# Substitutions in a minibinder against a Treponema acetyltransferase

A tryptophan flanked by two isoleucines marks the binding site on the target, a GCN5-related N-acetyltransferase from Treponema. The binder is a 68-residue miniprotein with three helices. All structures and effects described here come from computational prediction, and none has been measured.

Target sequence: MEIIRKATKYDINAIMNIEKEAFSEGIKENKDVFLDRIESFSDGFFILEDKNKAIGYFSSELWNSVPQKGDSCFSLNHSALKNHKKEGTILYISSIAILNEYKGTGLGYRFFYKSVEKIMKSFPQIKEIVLLVNEIWIPALHIYKKCGFIEYGRIQNFFSSAGIKTDGILMRKSVDL

Starting binder: MSEEEEEERVREELKAVIKELREKFAGVDDDRELRKGLKDYLKEIAEKNDNELFRKKLAQLIKLMLSQ

Computed backbone of the complex, before any changes:
């Protein structure tokens, strides 16, 4: 019964409710960031719905090349209006979240791979997919590995929440055909 | 032992736990099974360690880990 649809600016309140539940202080991103992502790359921003309720979101942007790990393109709250390149060959998945009550059923995996498939169908120039994930989010890491992502780098102490510092894991997947 | 030295040791122990969990559960493909296994194993680790700071930080780690 899940539906994946493009987000609009009118989804912003639902997105912020999902963000607030899914991410702790110090990791969650600002409202303006999500509005920028919808404006700059709406074809790569999806809402997951169950029974007409928004229960998840997926956001992304396109880049011309993979930045160095110290680059502001990886920073929380970076501006998609500045970074998104409509002709880019690199898909950067900037955020994905699902409400807690919907986890543990394989829905996160289906939402991730179907969202990527939708983008790849519309943007066949994409040759590589990149993401940054908190080392402690082991269920999320398993989804990415199952989808064929491999770790290629690490940003030490990238995340800080509740007095705990954790690394950001850089992962990539080359796209064939 | 100074407070700073204890905090550093606990941080290093938590990093080792994160690495152990990634390795131990690498072959678990089912999301429900993975989340249950992570939760159960972290509770076992907490029960075997009497250090109060470690137990506090481990409880926070569990919450952060399963939030995604």
């Amino acid at each position: 019964m899940e539906i994946i649809r493009k987000a609009t600016k009118y989804d912003i309140n639902a997105i912020m409710n999902i963000e607030k539940e899914a991410f702790s202080e110090g990791i969650k991103e600002n409202k303006d960031v999500f509005l920028d992502r919808i404006e700059s790359f709406s074809d790569g921003f999806f809402i997951l719905e169950d029974k007409n309720k928004a229960i998840g979101y997926f956001s992304s942007e396109l880049w011309n090349s993979v930045p160095q790990k110290g680059d502001s393109c990886f920073s929380l709250n970076h501006s998609a209006l500045k970074n998104h390149k409509k002709e880019g060959t690199i898909l950067y998945i900037s955020s994905i979240a699902i409400l807690n009550e919907y986890k543990g059923t394989g829905l996160g995996y289906r939402f991730f791979y179907k969202s990527v498939e939708k983008i790849m169908k519309s943007f066949p120039q994409i040759k590589e997919i990149v993401l940054l994930v908190n080392e402690i989010w082991i269920p999320a890491l398993h989804i990415y590995k199952k989808c064929g992502f491999i770790e290629y780098g690490r940003i030490q102490n990238f995340f800080s929440s509740a007095g705990i510092k954790t690394d950001g894991i850089l992962m990539r997947k080359s796209v064939d055909l | 032992m100074s407070e700073e030295e204890e905090e550093e040791r606990v941080r290093e122990e938590l990093k080792a736990v994160i690495k152990e969990l990634r390795e131990k559960f690498a072959g678990v493909d089912d999301d429900r099974e993975l989340r249950k296994g992570l939760k159960d194993y972290l509770k076992e680790i907490a029960e075997k360690n009497d250090n109060e700071l470690f137990r506090k930080k481990l409880a926070q780690l569990i919450k952060l880990m399963l939030s995604q």

Each design is compared with its parent, the best design up to that point. Substitutions always refer to the binder, and residues numbered above 68 always belong to the target.

## Helix 1 and the target's Gly163 loop

The first design combines K15I and F25K, and is predicted to come out behind the parent. The binder's Lys15 forms salt bridges with the target's Glu135 and Asp167, which an uncharged isoleucine cannot replace. Position 25 keeps its backbone hydrogen bond to His142. The lost charge pairing is a plausible cause, although the two substitutions are not separated.

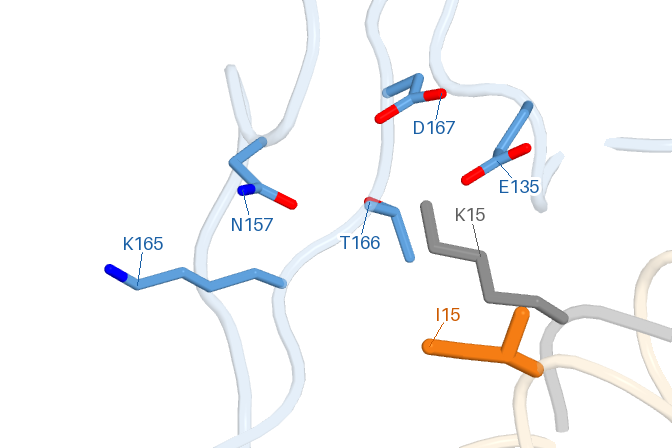
K15I beside the target's Glu135 and Asp167, with the old side chain in gray, the new one in orange and target residues in blue. Here and below, any dashes link polar atoms that lie close in one sampled model; the discussion ignores those that don't recur across predictions.

K57R, in helix 3, leaves predicted affinity about unchanged. Arginine keeps the positive charge and the hydrogen bond to the backbone of the target's Gly163, and also lies against that residue. The binder's Gln60 gains contact with Ala162 and Ile164, but these additions bring no clear benefit, and the parent stays.

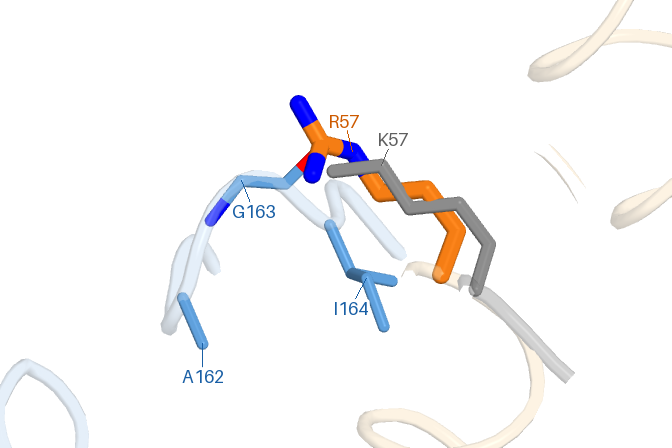
K57R with the target's Ala162, Gly163 and Ile164.

## The end of helix 3 and the target's Ile136

With L64Q and M65T together, affinity for the target will probably increase. The binder's Gln64 still touches Ile136, while giving up leucine's contact with Ser161 and the backbone hydrogen bond to Trp137. Thr65 trades methionine's nonpolar contacts with Ile136 and Ile138 for a hydrogen bond to the Ile136 backbone. A small hydroxyl-bearing side chain may suit this stretch of target backbone, but the gain belongs to the pair. Both substitutions are carried forward.

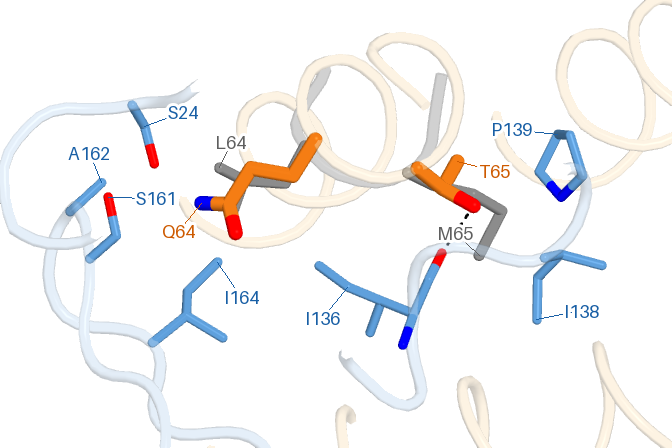
L64Q and M65T near the target's Ile136, Ile138 and Ser161.

T65K produces much weaker binding in the model. Lysine lies along the target's Ile136 and Trp137 but loses threonine's hydrogen bond to the backbone. The binder's Leu21, Gln60 and Gln64 also lose contacts. This suggests that a long, charged side chain both removes a useful polar anchor and disturbs the surrounding fit.

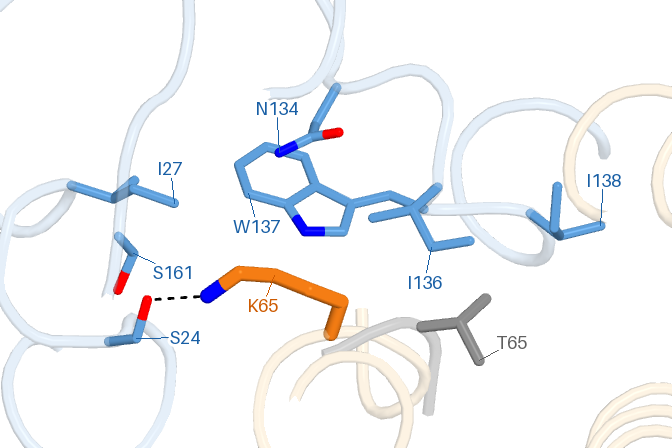
T65K among the target's Ile136, Trp137 and Ile138.

Compared with the parent, Q64N with L66R is predicted to reduce affinity sharply. The shorter Asn64 leaves Ile136 and hydrogen-bonds to the target's Ser24, while position 66 only grazes the target as either leucine or arginine. Elsewhere, the binder's Leu21 separates from Ile138, and its Gln68 loses a hydrogen bond to the backbone of the target's Ala22. The new polar contact apparently does not offset these losses.

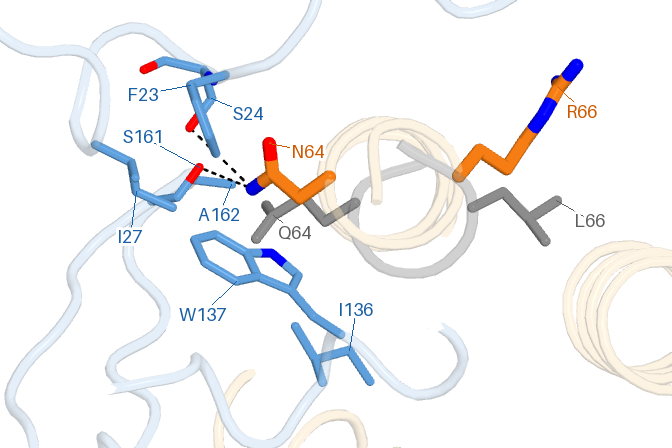
Q64N and L66R, with the target's Ser24, Ile136 and Trp137.

A design carrying Q60E should come out level with the parent. Glutamate is close to glutamine in size, keeps the contact with the target's Ala162 and also reaches Ile164. It forms no salt bridge, which may explain why the added charge matters so little. Gln60 is retained.

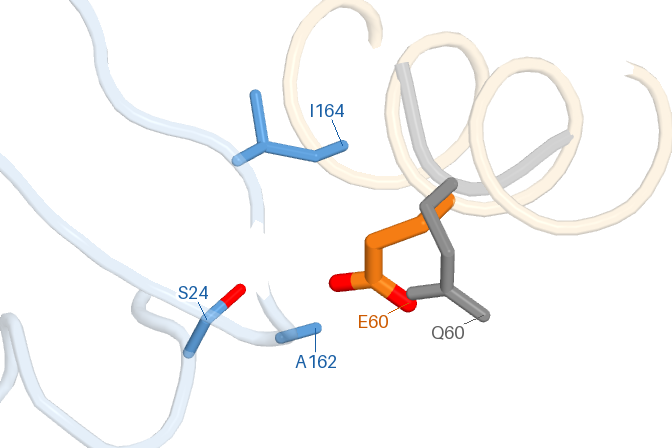
Q60E beside the target's Ala162 and Ile164.

K15R and Q68Y together lower predicted affinity by a large margin. Lys15 has no persistent target contact in this parent, whereas Arg15 hydrogen-bonds to Asn157. At the binder's C terminus, tyrosine still rests against the target's Phe23 and Trp137 but lacks glutamine's hydrogen bond to the backbone of the target's Ala22. The binder's Leu21 and Lys57 lose contacts too. An amide may fit this aromatic site better than another ring, though neither substitution is tested alone.

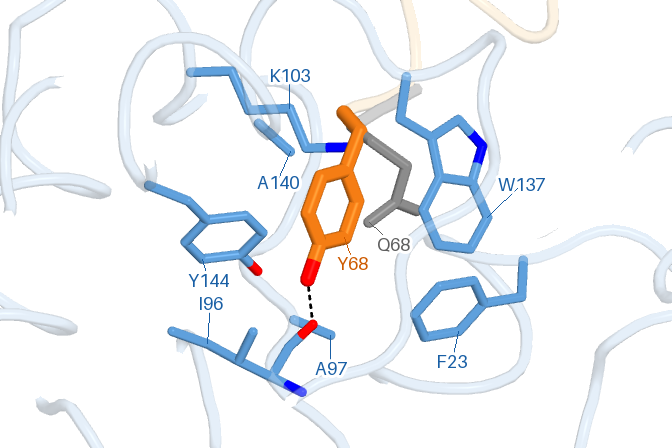
Q68Y near the target's Phe23, Lys103 and Trp137.

With Q64H, affinity is expected to decrease. Histidine touches the target's Ile136 just as glutamine does, so the local contacts do not explain the result. The one loss is the hydrogen bond from the binder's Lys57 to the Gly163 backbone, which could reflect a small shift of helix 3.

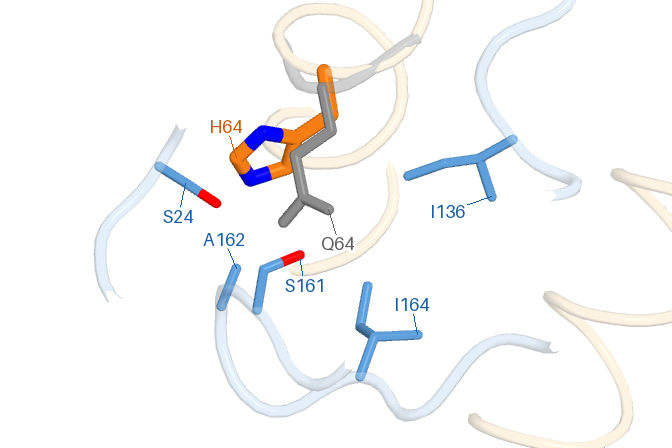
Q64H with the target's Ile136, Ser161 and Ala162.

## Helix 2 and the target's Pro139

R35W yields weaker predicted binding. Tryptophan keeps arginine's contacts with the target's Lys103 and Pro139 and adds Gly104. However, the binder's Phe25 and Asp31 lose hydrogen bonds to His142 and Gly104, respectively, and Leu34 draws away from Ile138. The bulky double ring may make its own contacts at the expense of its neighbors.

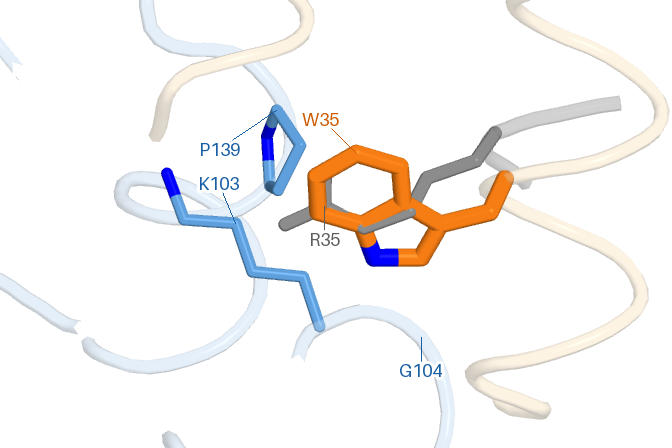
R35W beside the target's Lys103, Gly104 and Pro139.

Relative to the parent, L34K is predicted to reduce affinity greatly. The binder's Leu34 covers a largely nonpolar patch made of Ile138, Pro139 and His142, and lysine makes no lasting contact there. Phe25 and Asp31 of the binder again lose their hydrogen bonds. Its Asp29 gains a hydrogen bond to His142 and a salt bridge to Lys146, but these seem a poor exchange for burying the patch.

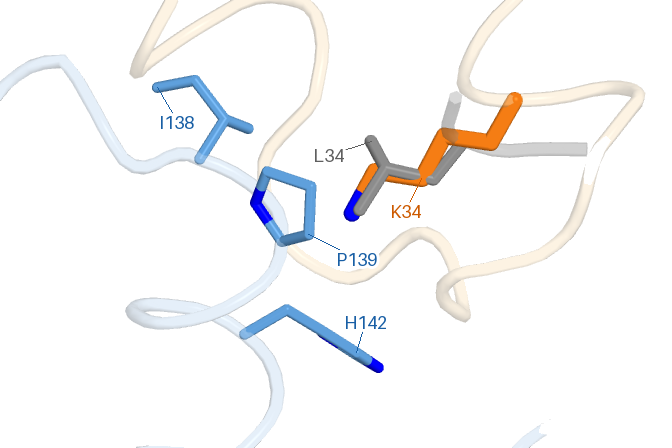
L34K at the target's Ile138, Pro139 and His142.

## Helices 1 and 3 around the target's Glu135 and Ile138

If I18Y and L21F are made together, the design should roughly match the parent. Tyr18 contacts the target's Ile136 and Ile138, where isoleucine contacts Glu135 and Ile136, and Phe21 stays on Ile138. The binder's Arg22 exchanges its salt bridge with Glu151 for a hydrogen bond to the Glu135 backbone. The surface appears to accept larger nonpolar side chains without rewarding them, and neither is kept.

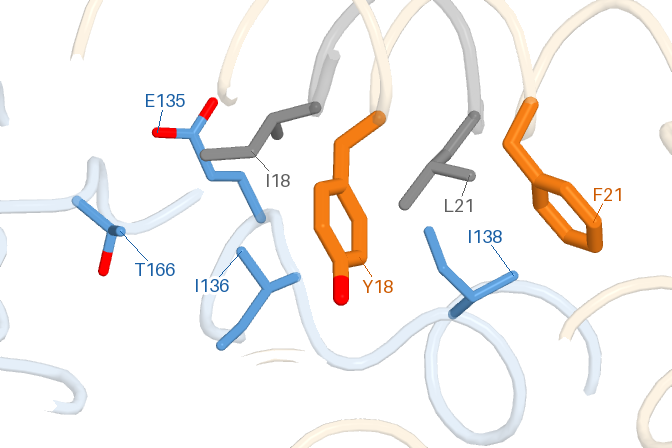
I18Y and L21F with the target's Glu135, Ile136 and Ile138.

Pairing I18S with Q64F lowers modelled affinity substantially. Ser18 hydrogen-bonds to the backbone of the target's Glu135 but gives up isoleucine's packing against Glu135 and Ile136. Phe64 spreads across the target's Ser24, Ile136 and Ser161, while the binder's Phe25 loses its backbone hydrogen bond to His142. Lost nonpolar cover at position 18, crowding at position 64, or both could be responsible.

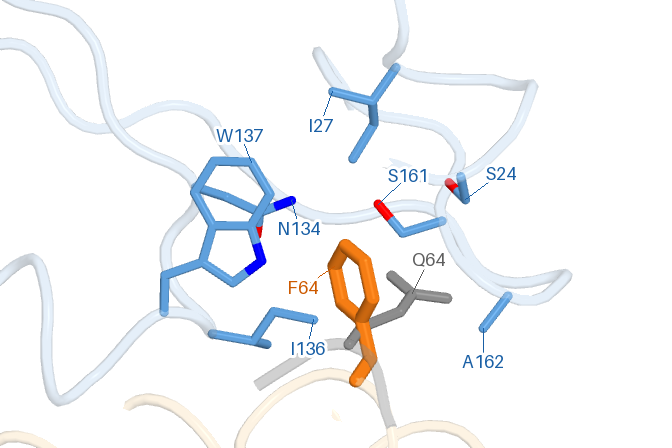
Q64F among the target's Ser24, Ile136 and Ser161.

When L21M is combined with K57R, affinity will probably rise. The flexible Met21 reaches both Ile136 and Ile138 of the target, whereas leucine touches only Ile138. Arg57 keeps the hydrogen bond to the Gly163 backbone, drops the one that lysine makes to Ala162 in this parent, and rests against Gly163 and Ile164. K57R alone is neutral in the starting binder, which points toward methionine, but that comparison uses a different parent. This design becomes the new parent.

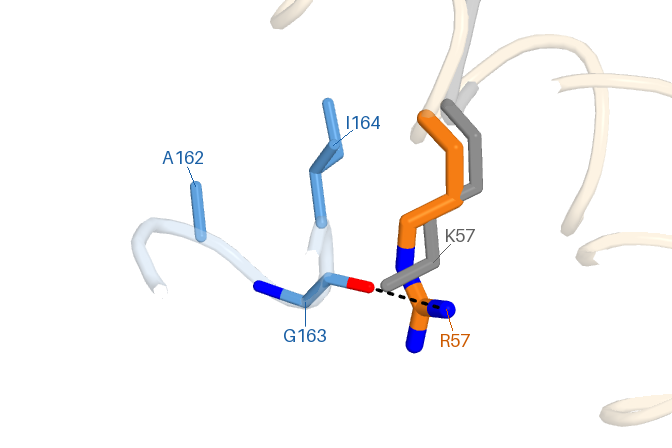
K57R next to the target's Ala162, Gly163 and Ile164.

R22H gives tighter predicted binding. The binder's Arg22 forms a salt bridge with Glu151 but also sits close to the positively charged Lys145 and Arg154. Histidine, shorter and mostly neutral, keeps the contact with Ile138 and hydrogen-bonds to the Glu135 backbone. That bond, along with relief from like-charge repulsion, probably outweighs the lost salt bridge. His22 is carried forward.

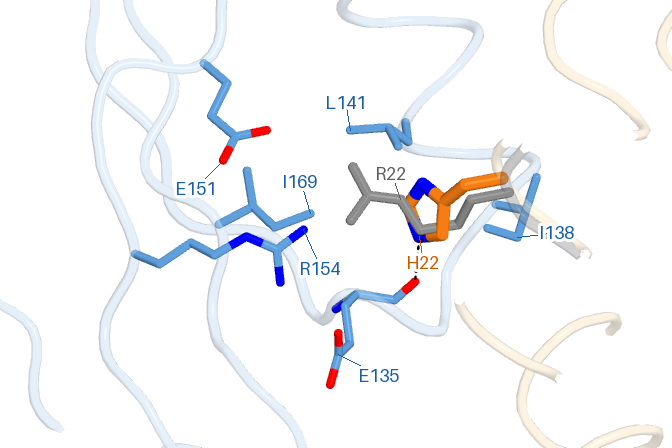
R22H with the target's Glu135, Ile138, Glu151 and Arg154.

## Helix 2 and the target's Gly104 and His142

Against this parent, L34E with T65S is predicted to reduce affinity markedly. Glu34 keeps leucine's contacts and adds a hydrogen bond to the target's His142, but it places a charge on the nonpolar patch, where burial is likely to be costly. Ser65 retains the hydrogen bond to the Ile136 backbone and touches that residue, but without threonine's methyl group it no longer contacts Ile138. The binder's helix 1 also loses contacts with Ile164 and a salt bridge to Glu135. Either substitution could contribute.

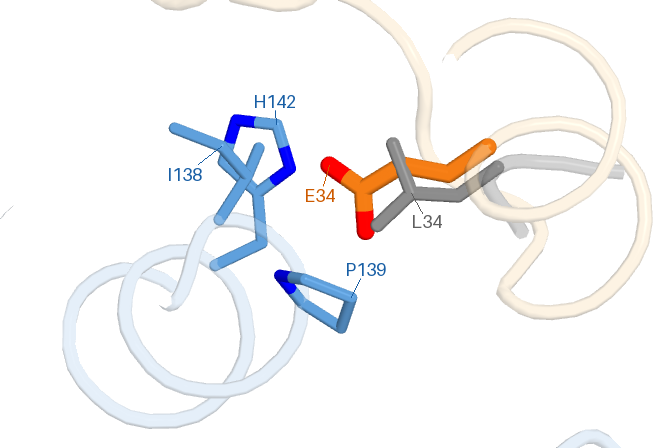
L34E at the target's Ile138, Pro139 and His142.

A design with R32Q and R35Y should finish about even with the parent. Position 32 moves from glancing contact to a main-chain hydrogen bond with the target's Gly104, and Tyr35 adds Gly104 to arginine's contacts with Lys103 and Pro139. The binder's Asp31 gains hydrogen bonds to the backbone of Thr105 and Gly106, while its Lys15 loses the salt bridge to Asp167. Gains and losses may cancel, and the parent stands.

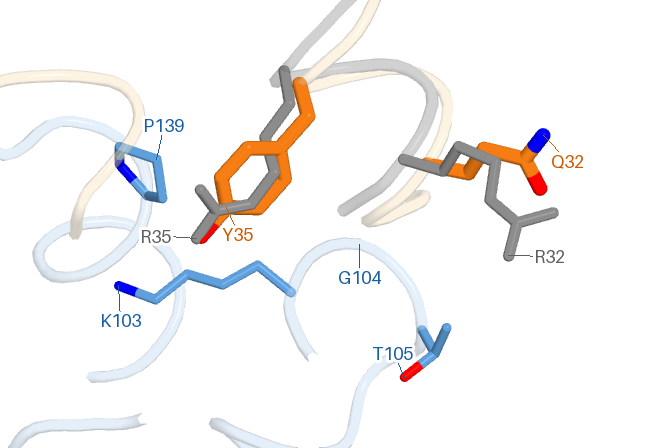
R35Y and R32Q near the target's Lys103, Gly104, Thr105 and Pro139.

## The whole interface

The best design overall carries L21M, R22H, K57R, L64Q and M65T. It is predicted to bind far better than the starting binder, and its interface is modelled with confidence.

Final binder: MSEEEEEERVREELKAVIKEMHEKFAGVDDDRELRKGLKDYLKEIAEKNDNELFRKRLAQLIKQTLSQ

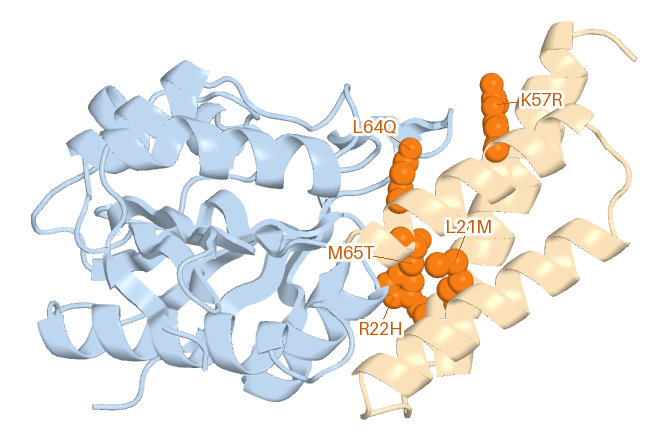
The final complex, with the target in pale blue, the binder in pale orange and side chains that differ from the start as orange spheres.

The predictions favor nonpolar cover over the target's Ile136, Ile138 and Pro139, supplied by the binder's Ile18, Met21, Leu34, Leu38 and Leu61. Leucine is the preferred residue at position 34, since both designs that put a charge there fare much worse.

Around this core, the predictions favor compact or uncharged polar side chains that hydrogen-bond to the target's backbone. The binder's His22 pairs with Glu135, Thr65 with Ile136, Gln64 with Ala162 in the final model, and Gln68 with the target's Ala22. At the edges, the binder's Lys15 complements the acidic Glu135 and Asp167, position 57 accepts lysine or arginine, and position 60 accepts glutamine or glutamate.

The models argue against lysine at position 65, arginine at position 22 near the target's basic residues, tryptophan at position 35 and histidine at position 64. Designs with aromatic rings at positions 64 or 68 also do poorly, though phenylalanine and tyrosine appear there only alongside other substitutions. Added contacts alone are a poor guide, as predicted binding often falls when a substitution displaces the hydrogen bonds and packing of its neighbors.